# Nanobody variants against a Rhizobium DUF6894 domain-containing protein

The target is a DUF6894 domain-containing protein from Rhizobium.

Target sequence: MSTVARYVFNLITPSGGVNDFAKAYYPSLDDARAEALLVAQELMSRAANQGRDVSSYYIEICNEERRTLSVVTFKQACD

Starting nanobody, numbered sequentially rather than by an antibody scheme: QVQLVESGGALVQPGGSLRLSCAASGFTFDDYLMRWYRQAPGKEREWVATIASETGHTAYEDSVKGRFTISRDDARNTVYLQMNSLKPEDTAVYYCAKLTFDWGGVLYVDSWGQGTQVTVSS

Folding the sequences together gives this model.
């Protein structure tokens, strides 16, 4: 049986963060990054339709102990 | 009331193909990201694939990349999972889910269907 891990996504903005904004079991951290990238791209598209600049936002991917394992910036998701 | 109904699961031989469907009702389908999860016996539900609504972008977990394709038909309120080159390790109950999020809130799975069983016997 493969061992999966639970990852927690935090959305970080200039005015603060949204802790535990998503969590799920993924087979690997790379899988979690793939979905976080997709989510960042979707949020940027919605923000652009509303005339909002969210390029400074990022998603923080953490383990259950709240240790940051990876970061997906909205700026990189756009590129 | 939100309803998600998965269908299309079957018993297939390794190397075979299946197409799963998830019929959605009770919400504005094109406003939400849709996910497929799977749960093998004795394991947690694991993320498989996600499809975005506005961008149409897709993401897959590594072991299914190149074999599975998630798609959506917003006119029919349906999300699909085309599964090719099936392997015994793909055996699981497959669930679709919708993700809810907003700018001040939480992105989470707020509904699941009943699941559809996929069995790949070697």
């Amino acid at each position: 049986m493969s061992t999966v891990a639970r990852y927690v996504f935090n959305l970080i903005t200039p005015s603060g963060g949204v802790n535990d904004f998503a969590k799920a079991y993924y087979p690997s951290l790379d899988d979690a990054r793939a979905e976080a990238l997709l989510v960042a791209q979707e949020l940027m598209s919605r923000a652009a339709n509303q005339g909002r600049d969210v390029s400074s936002y990022y998603i923080e991917i953490c383990n259950e102990e709240r240790r940051t394992l990876s970061v997906v910036t909205f700026k990189q998701a756009c590129d | 009331q939100v309803q998600l109904v998965e269908s299309g699961g079957a018993l297939v031989q390794p190397g075979g193909s299946l197409r799963l469907s998830c019929a959605a009702s009770g919400f504005t389908f094109d406003d939400y990201l849709m996910r497929w999860y799977r749960q093998a016996p004795g394991k947690e539900r694991e993320w498989v694939a996600t499809i975005a609504s506005e961008t149409g972008h897709t993401a897959y977990e590594d072991s299914v990349k190149g074999r599975f394709t998630i798609s959506r038909d917003d006119a029919r309120n349906t999300v699909y999972l085309q599964m090719n080159s099936l392997k015994p390790e793909d055996t699981a109950v497959y669930y679709c889910a919708k993700l809810t999020f907003d700018w001040g809130g939480v992105l989470y799975v707020d509904s699941w269907g009943q699941g559809t069983q996929v069995t790949v016997s070697s």

Every structure and effect described here comes from computational prediction, not from measurement.

## The CDR loops around target E42 and R46

Binder E54 hydrogen-bonds to target E42, R46 and N49, and its CDR2 neighbour T55 to E42. Do E54S and T55S together do anything to binding?

Yes, they greatly weaken predicted binding, and the starting design remains the incumbent. No reliable complex emerges. Serine may be too short to replace the glutamate, though either mutation could be responsible.

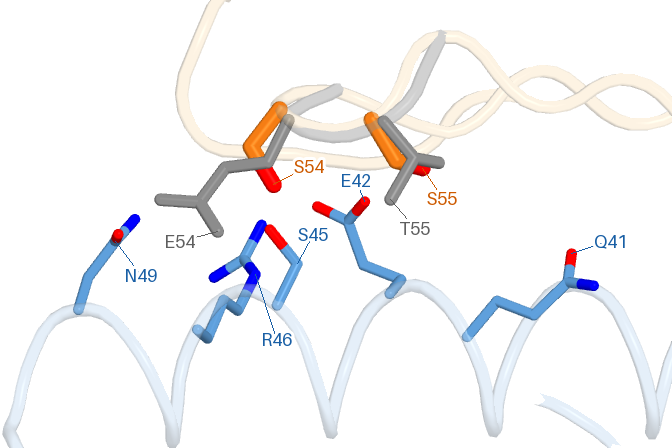
E54S and T55S overlaid on the incumbent's pose near target E42, R46 and N49, with old side chains gray, new ones orange and target residues blue. In every panel, a dashed line is a polar contact in that particular model; the text counts only contacts that most of the models share.

Binder L33 in CDR1 rests against target E42, while W103 in CDR3 lies against target L43, A47, R52, V54 and Y57. What do L33R and W103V mean for target engagement?

Probably much weaker engagement, with no dependable binding position. Valine presumably covers less of that largely nonpolar patch, but the arginine may also contribute.

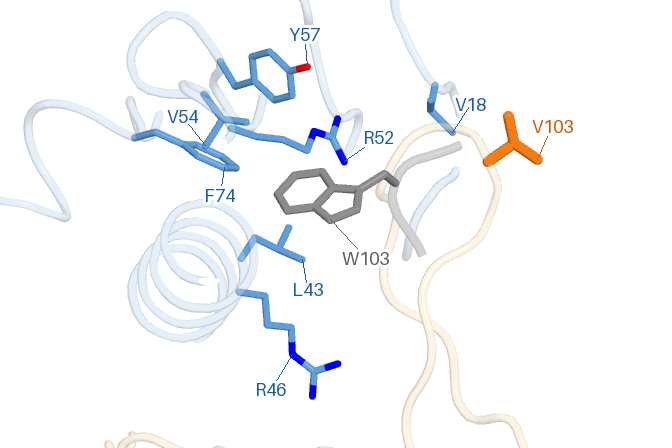
W103V overlaid on the incumbent's pose, with target L43, R52, V54 and Y57.

Binder S53 in CDR2 hydrogen-bonds to target E42 and R46. How does the S53R variant compare with the incumbent in affinity?

Its predicted affinity falls far short, and its placement is uncertain. Arginine could in principle pair with E42, but it probably lacks room and may be repelled by R46.

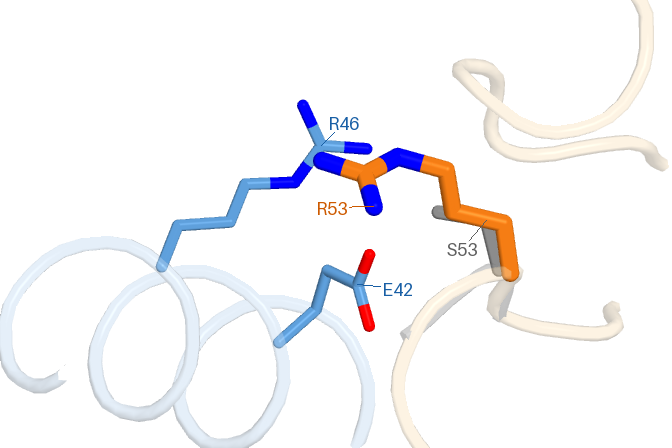
S53R overlaid on the incumbent's pose, beside target E42 and R46.

Binder T50 in CDR2 hydrogen-bonds to target E35 and touches L38. Does T50N, combined with S53Q at the serine facing target E42 and R46, change binding at all?

Yes, modelled binding is much weaker, and no convincing arrangement appears. Glutamine may crowd position 53, although its effect cannot be separated from that of T50N.

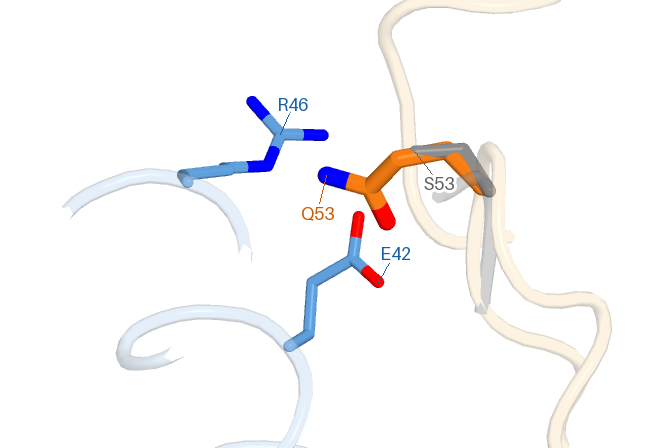
S53Q superimposed on the incumbent's pose, beside target E42 and R46.

What consequence for engagement is expected from L33E, which replaces the binder leucine lying against target E42?

Probably far weaker engagement. The new contacts cannot be trusted, but a plausible cost is trading a nonpolar contact for a charge that must shed water, here beside another carboxylate.

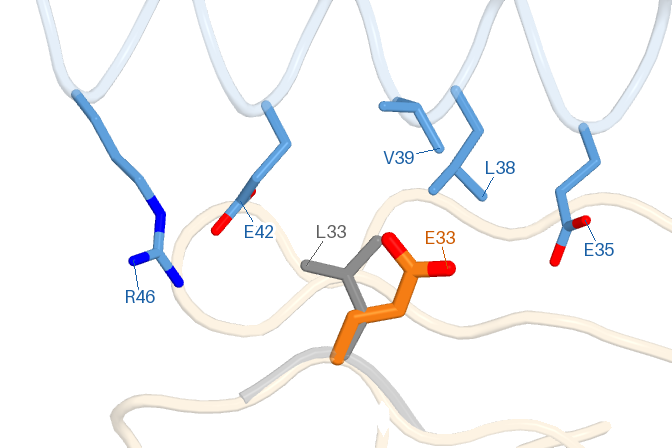
L33E overlaid on the incumbent's pose, near target E35, V39 and E42.

In CDR3, binder F101 sits against target E42, L43 and R46, whereas Y108 has no consistent partner on the target. How does a variant with F101L and Y108V compare in affinity?

It is predicted to trail the incumbent by a wide margin, without a clear docking position. Leucine may fill the aromatic ring's space poorly, or Y108V may disturb the loop's shape.

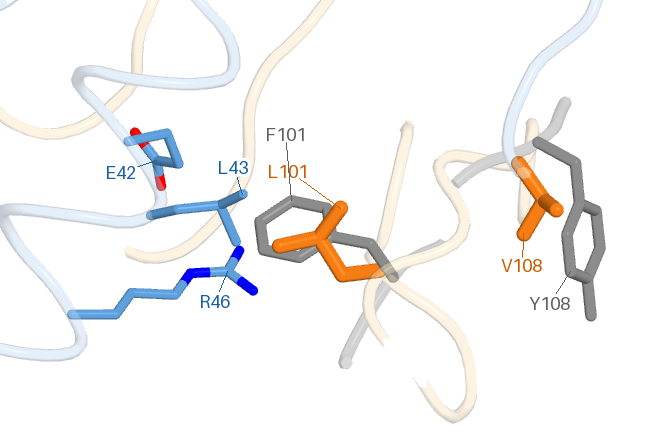
F101L and Y108V, with target E42, L43 and R46.

Does L33K, at the binder leucine that touches target E42, do anything to binding?

Yes, it sharply weakens computed binding and leaves the complex poorly defined. Lysine might seem a natural partner for E42, yet both charges fare badly here, suggesting that position 33 needs a nonpolar side chain.

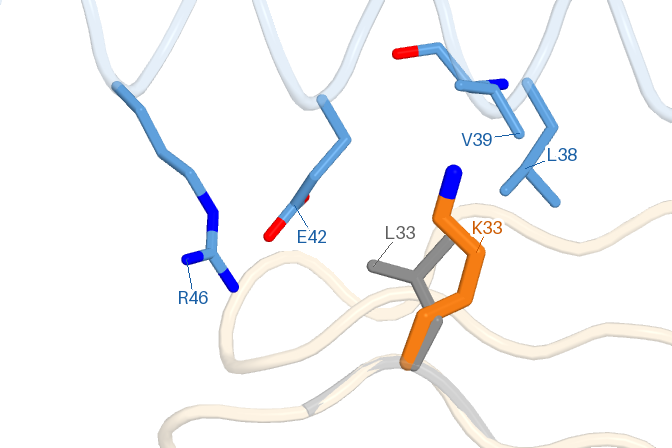
L33K overlaid on the incumbent's pose, near target L38, V39 and E42.

Binder E54 contacts target E42, R46 and N49, while V106 in CDR3 only grazes target D20 and F21. What follows for engagement from E54Q with V106R?

Probably much weaker engagement, with no reliable fit. Glutamine removes a negative charge close to E42, but may also give up attraction to R46. The added arginine could be costly too.

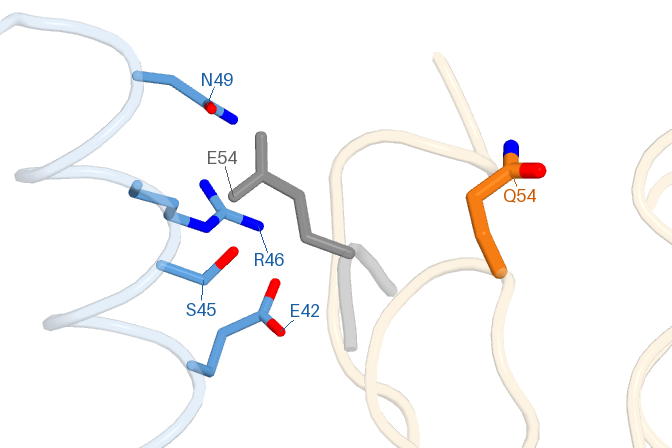
E54Q overlaid on the incumbent's pose, with target E42, R46 and N49.

How does E54Y alone, replacing the same binder glutamate beside target E42, R46 and N49, compare with the incumbent in affinity?

It falls well below the incumbent in predicted affinity, a large loss that leaves no trustworthy contacts. With this mutation isolated, the likely reading is that glutamate's charge and shape suit R46 and N49 enough to outweigh repulsion from E42.

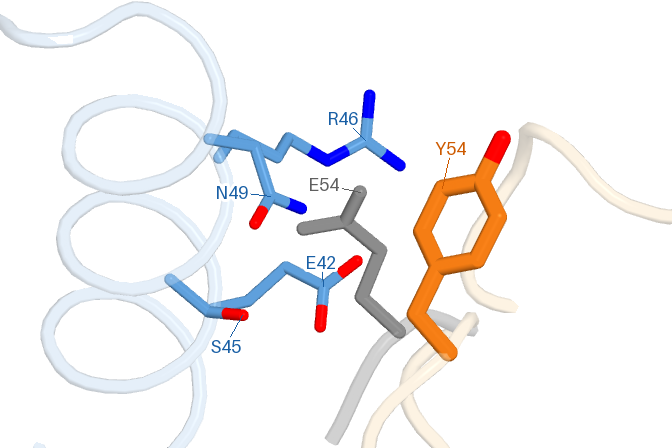
E54Y superimposed on the incumbent's pose, with target E42, R46 and N49.

## CDR3 and the contacts around target E35

Binder G105 in CDR3 lightly brushes target V18 and F21. Does G105T make any difference to binding?

Yes, it strengthens predicted binding, and this variant becomes the incumbent. The threonine makes no lasting target contact, and binder L107 loses its backbone hydrogen bond with target A22, so the contacts do not explain the gain. Replacing a flexible glycine may help set the loop's shape.

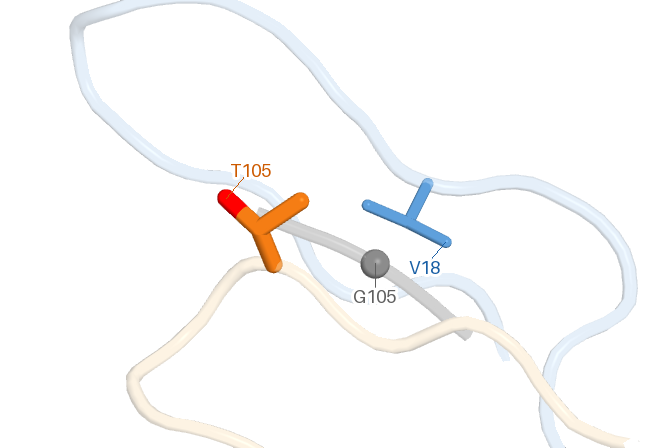
G105T near target V18, with the earlier binder overlaid on the new pose.

Binder T50 hydrogen-bonds to target E35 and touches L38, and W103 now leans on target R46, A47 and R52. What should T50I and W103D do to engagement?

Probably weaken it, so neither is kept. Binder I50 still touches E35 and L38 but lacks the hydrogen bond. Binder D103 forms a backbone hydrogen bond to target R52, and F101 gains contact with target E42. These additions apparently cannot offset losing the hydroxyl, the broad aromatic ring, or both.

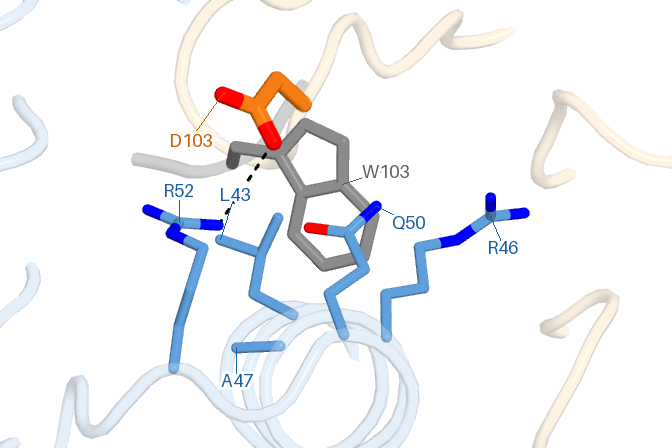
W103D, with target R46, A47 and R52.

Binder R35 in CDR1 forms a salt bridge with target E35 and a hydrogen bond to Y26, while A52 in CDR2 nestles against target L38 and E42. How does the variant with R35V and A52W compare in affinity?

Its expected affinity is far below the incumbent's, and no credible complex forms in the prediction. Valine cannot make the salt bridge and tryptophan probably overfills alanine's space; either might be enough.

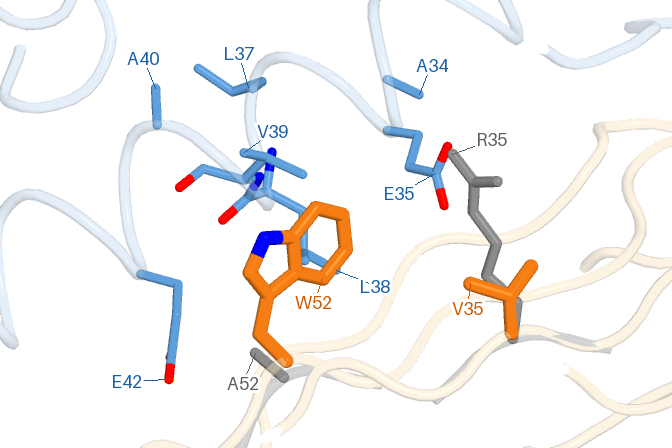
A52W and R35V overlaid on the incumbent's pose, with target E35, L38 and E42.

## The target helix and the loop at F21

Binder Y32 in CDR1 just reaches target R46, and S53 hydrogen-bonds to target E42 and R46. Do Y32L and S53A affect binding?

Yes, they strengthen modelled binding, and both join G105T in the incumbent. Binder L32 settles against target E42, L43 and R46, while A53 hydrogen-bonds to E42 through its backbone. Binder T55 adds packing against E42, and F101 against target L11. Leucine may fit the helix better, and small size may matter more than a hydroxyl at position 53, but neither mutation can be credited alone.

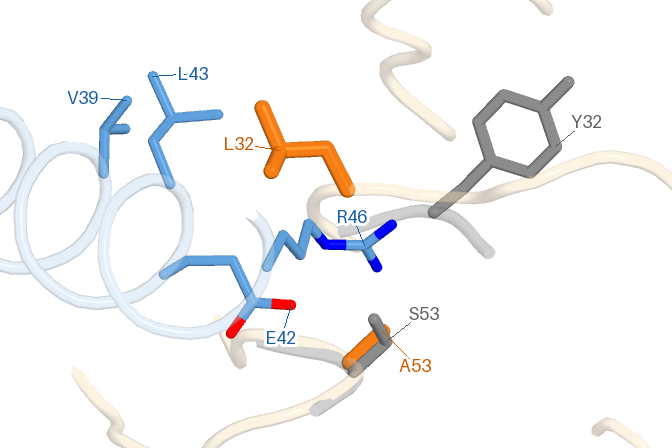
Y32L and S53A, with target V39, E42, L43 and R46.

Binder A52 lies against target L38 and E42. What is the predicted consequence of A52N for engagement?

Probably much weaker engagement, with the nanobody's position unresolved. Even this modest increase in size may crowd the helix, and it brings a polar amide next to nonpolar L38.

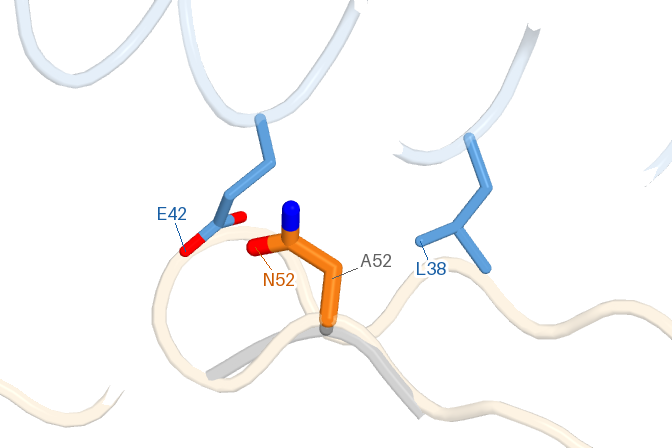
A52N overlaid on the incumbent's pose, beside target L38 and E42.

Binder L107 in CDR3 rests on target F21. How does the L107M variant compare in affinity?

It closely matches the incumbent in predicted affinity and is not carried forward. Methionine has no persistent target contact, suggesting that this side chain's packing against F21 contributes little.

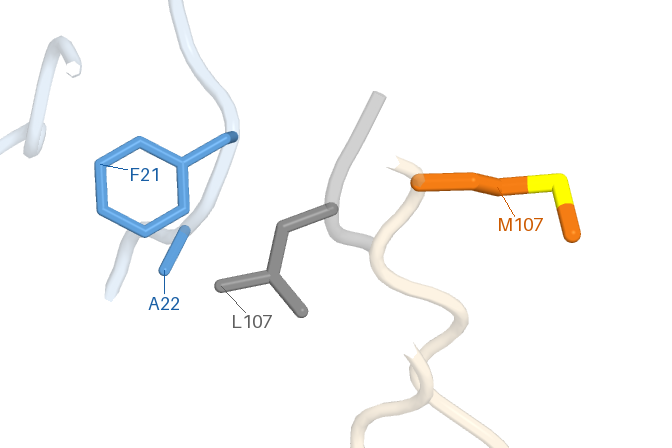
L107M, with target F21 and A22.

Does A52R, at the binder alanine touching target L38 and E42, do anything to binding?

Yes, it greatly weakens predicted binding, and the incumbent stands. No dependable arrangement emerges despite the possible attraction to E42. As with asparagine and tryptophan, lack of room is the simplest explanation.

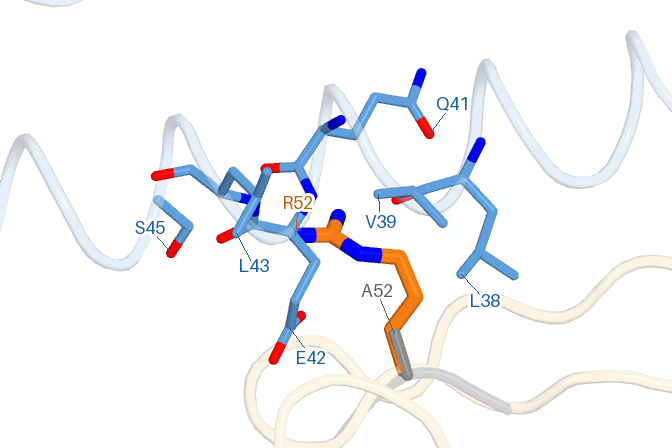
A52R overlaid on the incumbent's pose, near target L38, Q41 and E42.

## The whole interface

The best design overall carries Y32L, S53A and G105T. It is predicted to bind far better than the start, with moderate confidence in the modelled interface.

Final sequence: QVQLVESGGALVQPGGSLRLSCAASGFTFDDLLMRWYRQAPGKEREWVATIAAETGHTAYEDSVKGRFTISRDDARNTVYLQMNSLKPEDTAVYYCAKLTFDWGTVLYVDSWGQGTQVTVSS

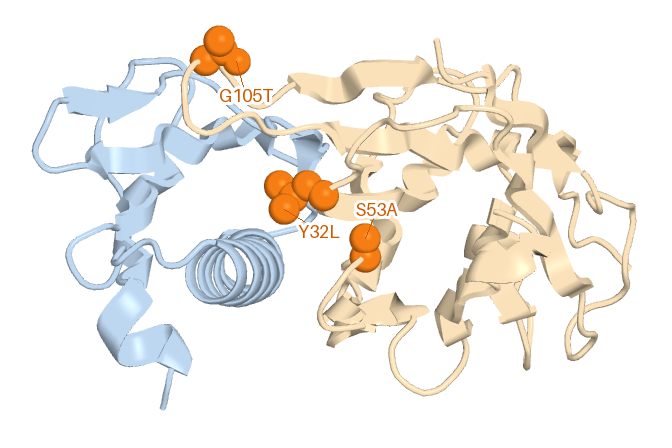
The final complex, with the target pale blue, the binder pale orange and side chains that differ from the start as orange spheres.

What does this target want from a binder?

The predictions favor a close fit along the target helix bearing E35, L38, E42 and R46. On the binder, that means alanine at 52, a small residue at 53, and nonpolar side chains such as leucine at 32 and 33. They also favor keeping the CDR3 aromatics, F101 against target L11 and L43 and W103 across the patch around target A47, V54 and Y57, although these are changed only in paired mutations.

The favored polar contacts come from binder E54, facing target R46 and N49, and, again on paired evidence, from binder T55 at target E42 and binder R35 and T50 at target E35. Framework W47 also contacts target Y25, Y26 and E35 but is never varied. Threonine is preferred to glycine at binder position 105, while 107 accepts leucine or methionine.

The predictions argue against bulk at binder positions 52 and 53, either charge at 33, and replacing E54. Above all, target E42 is no invitation to add positive charge: every lysine or arginine tried beside it comes with a large predicted loss.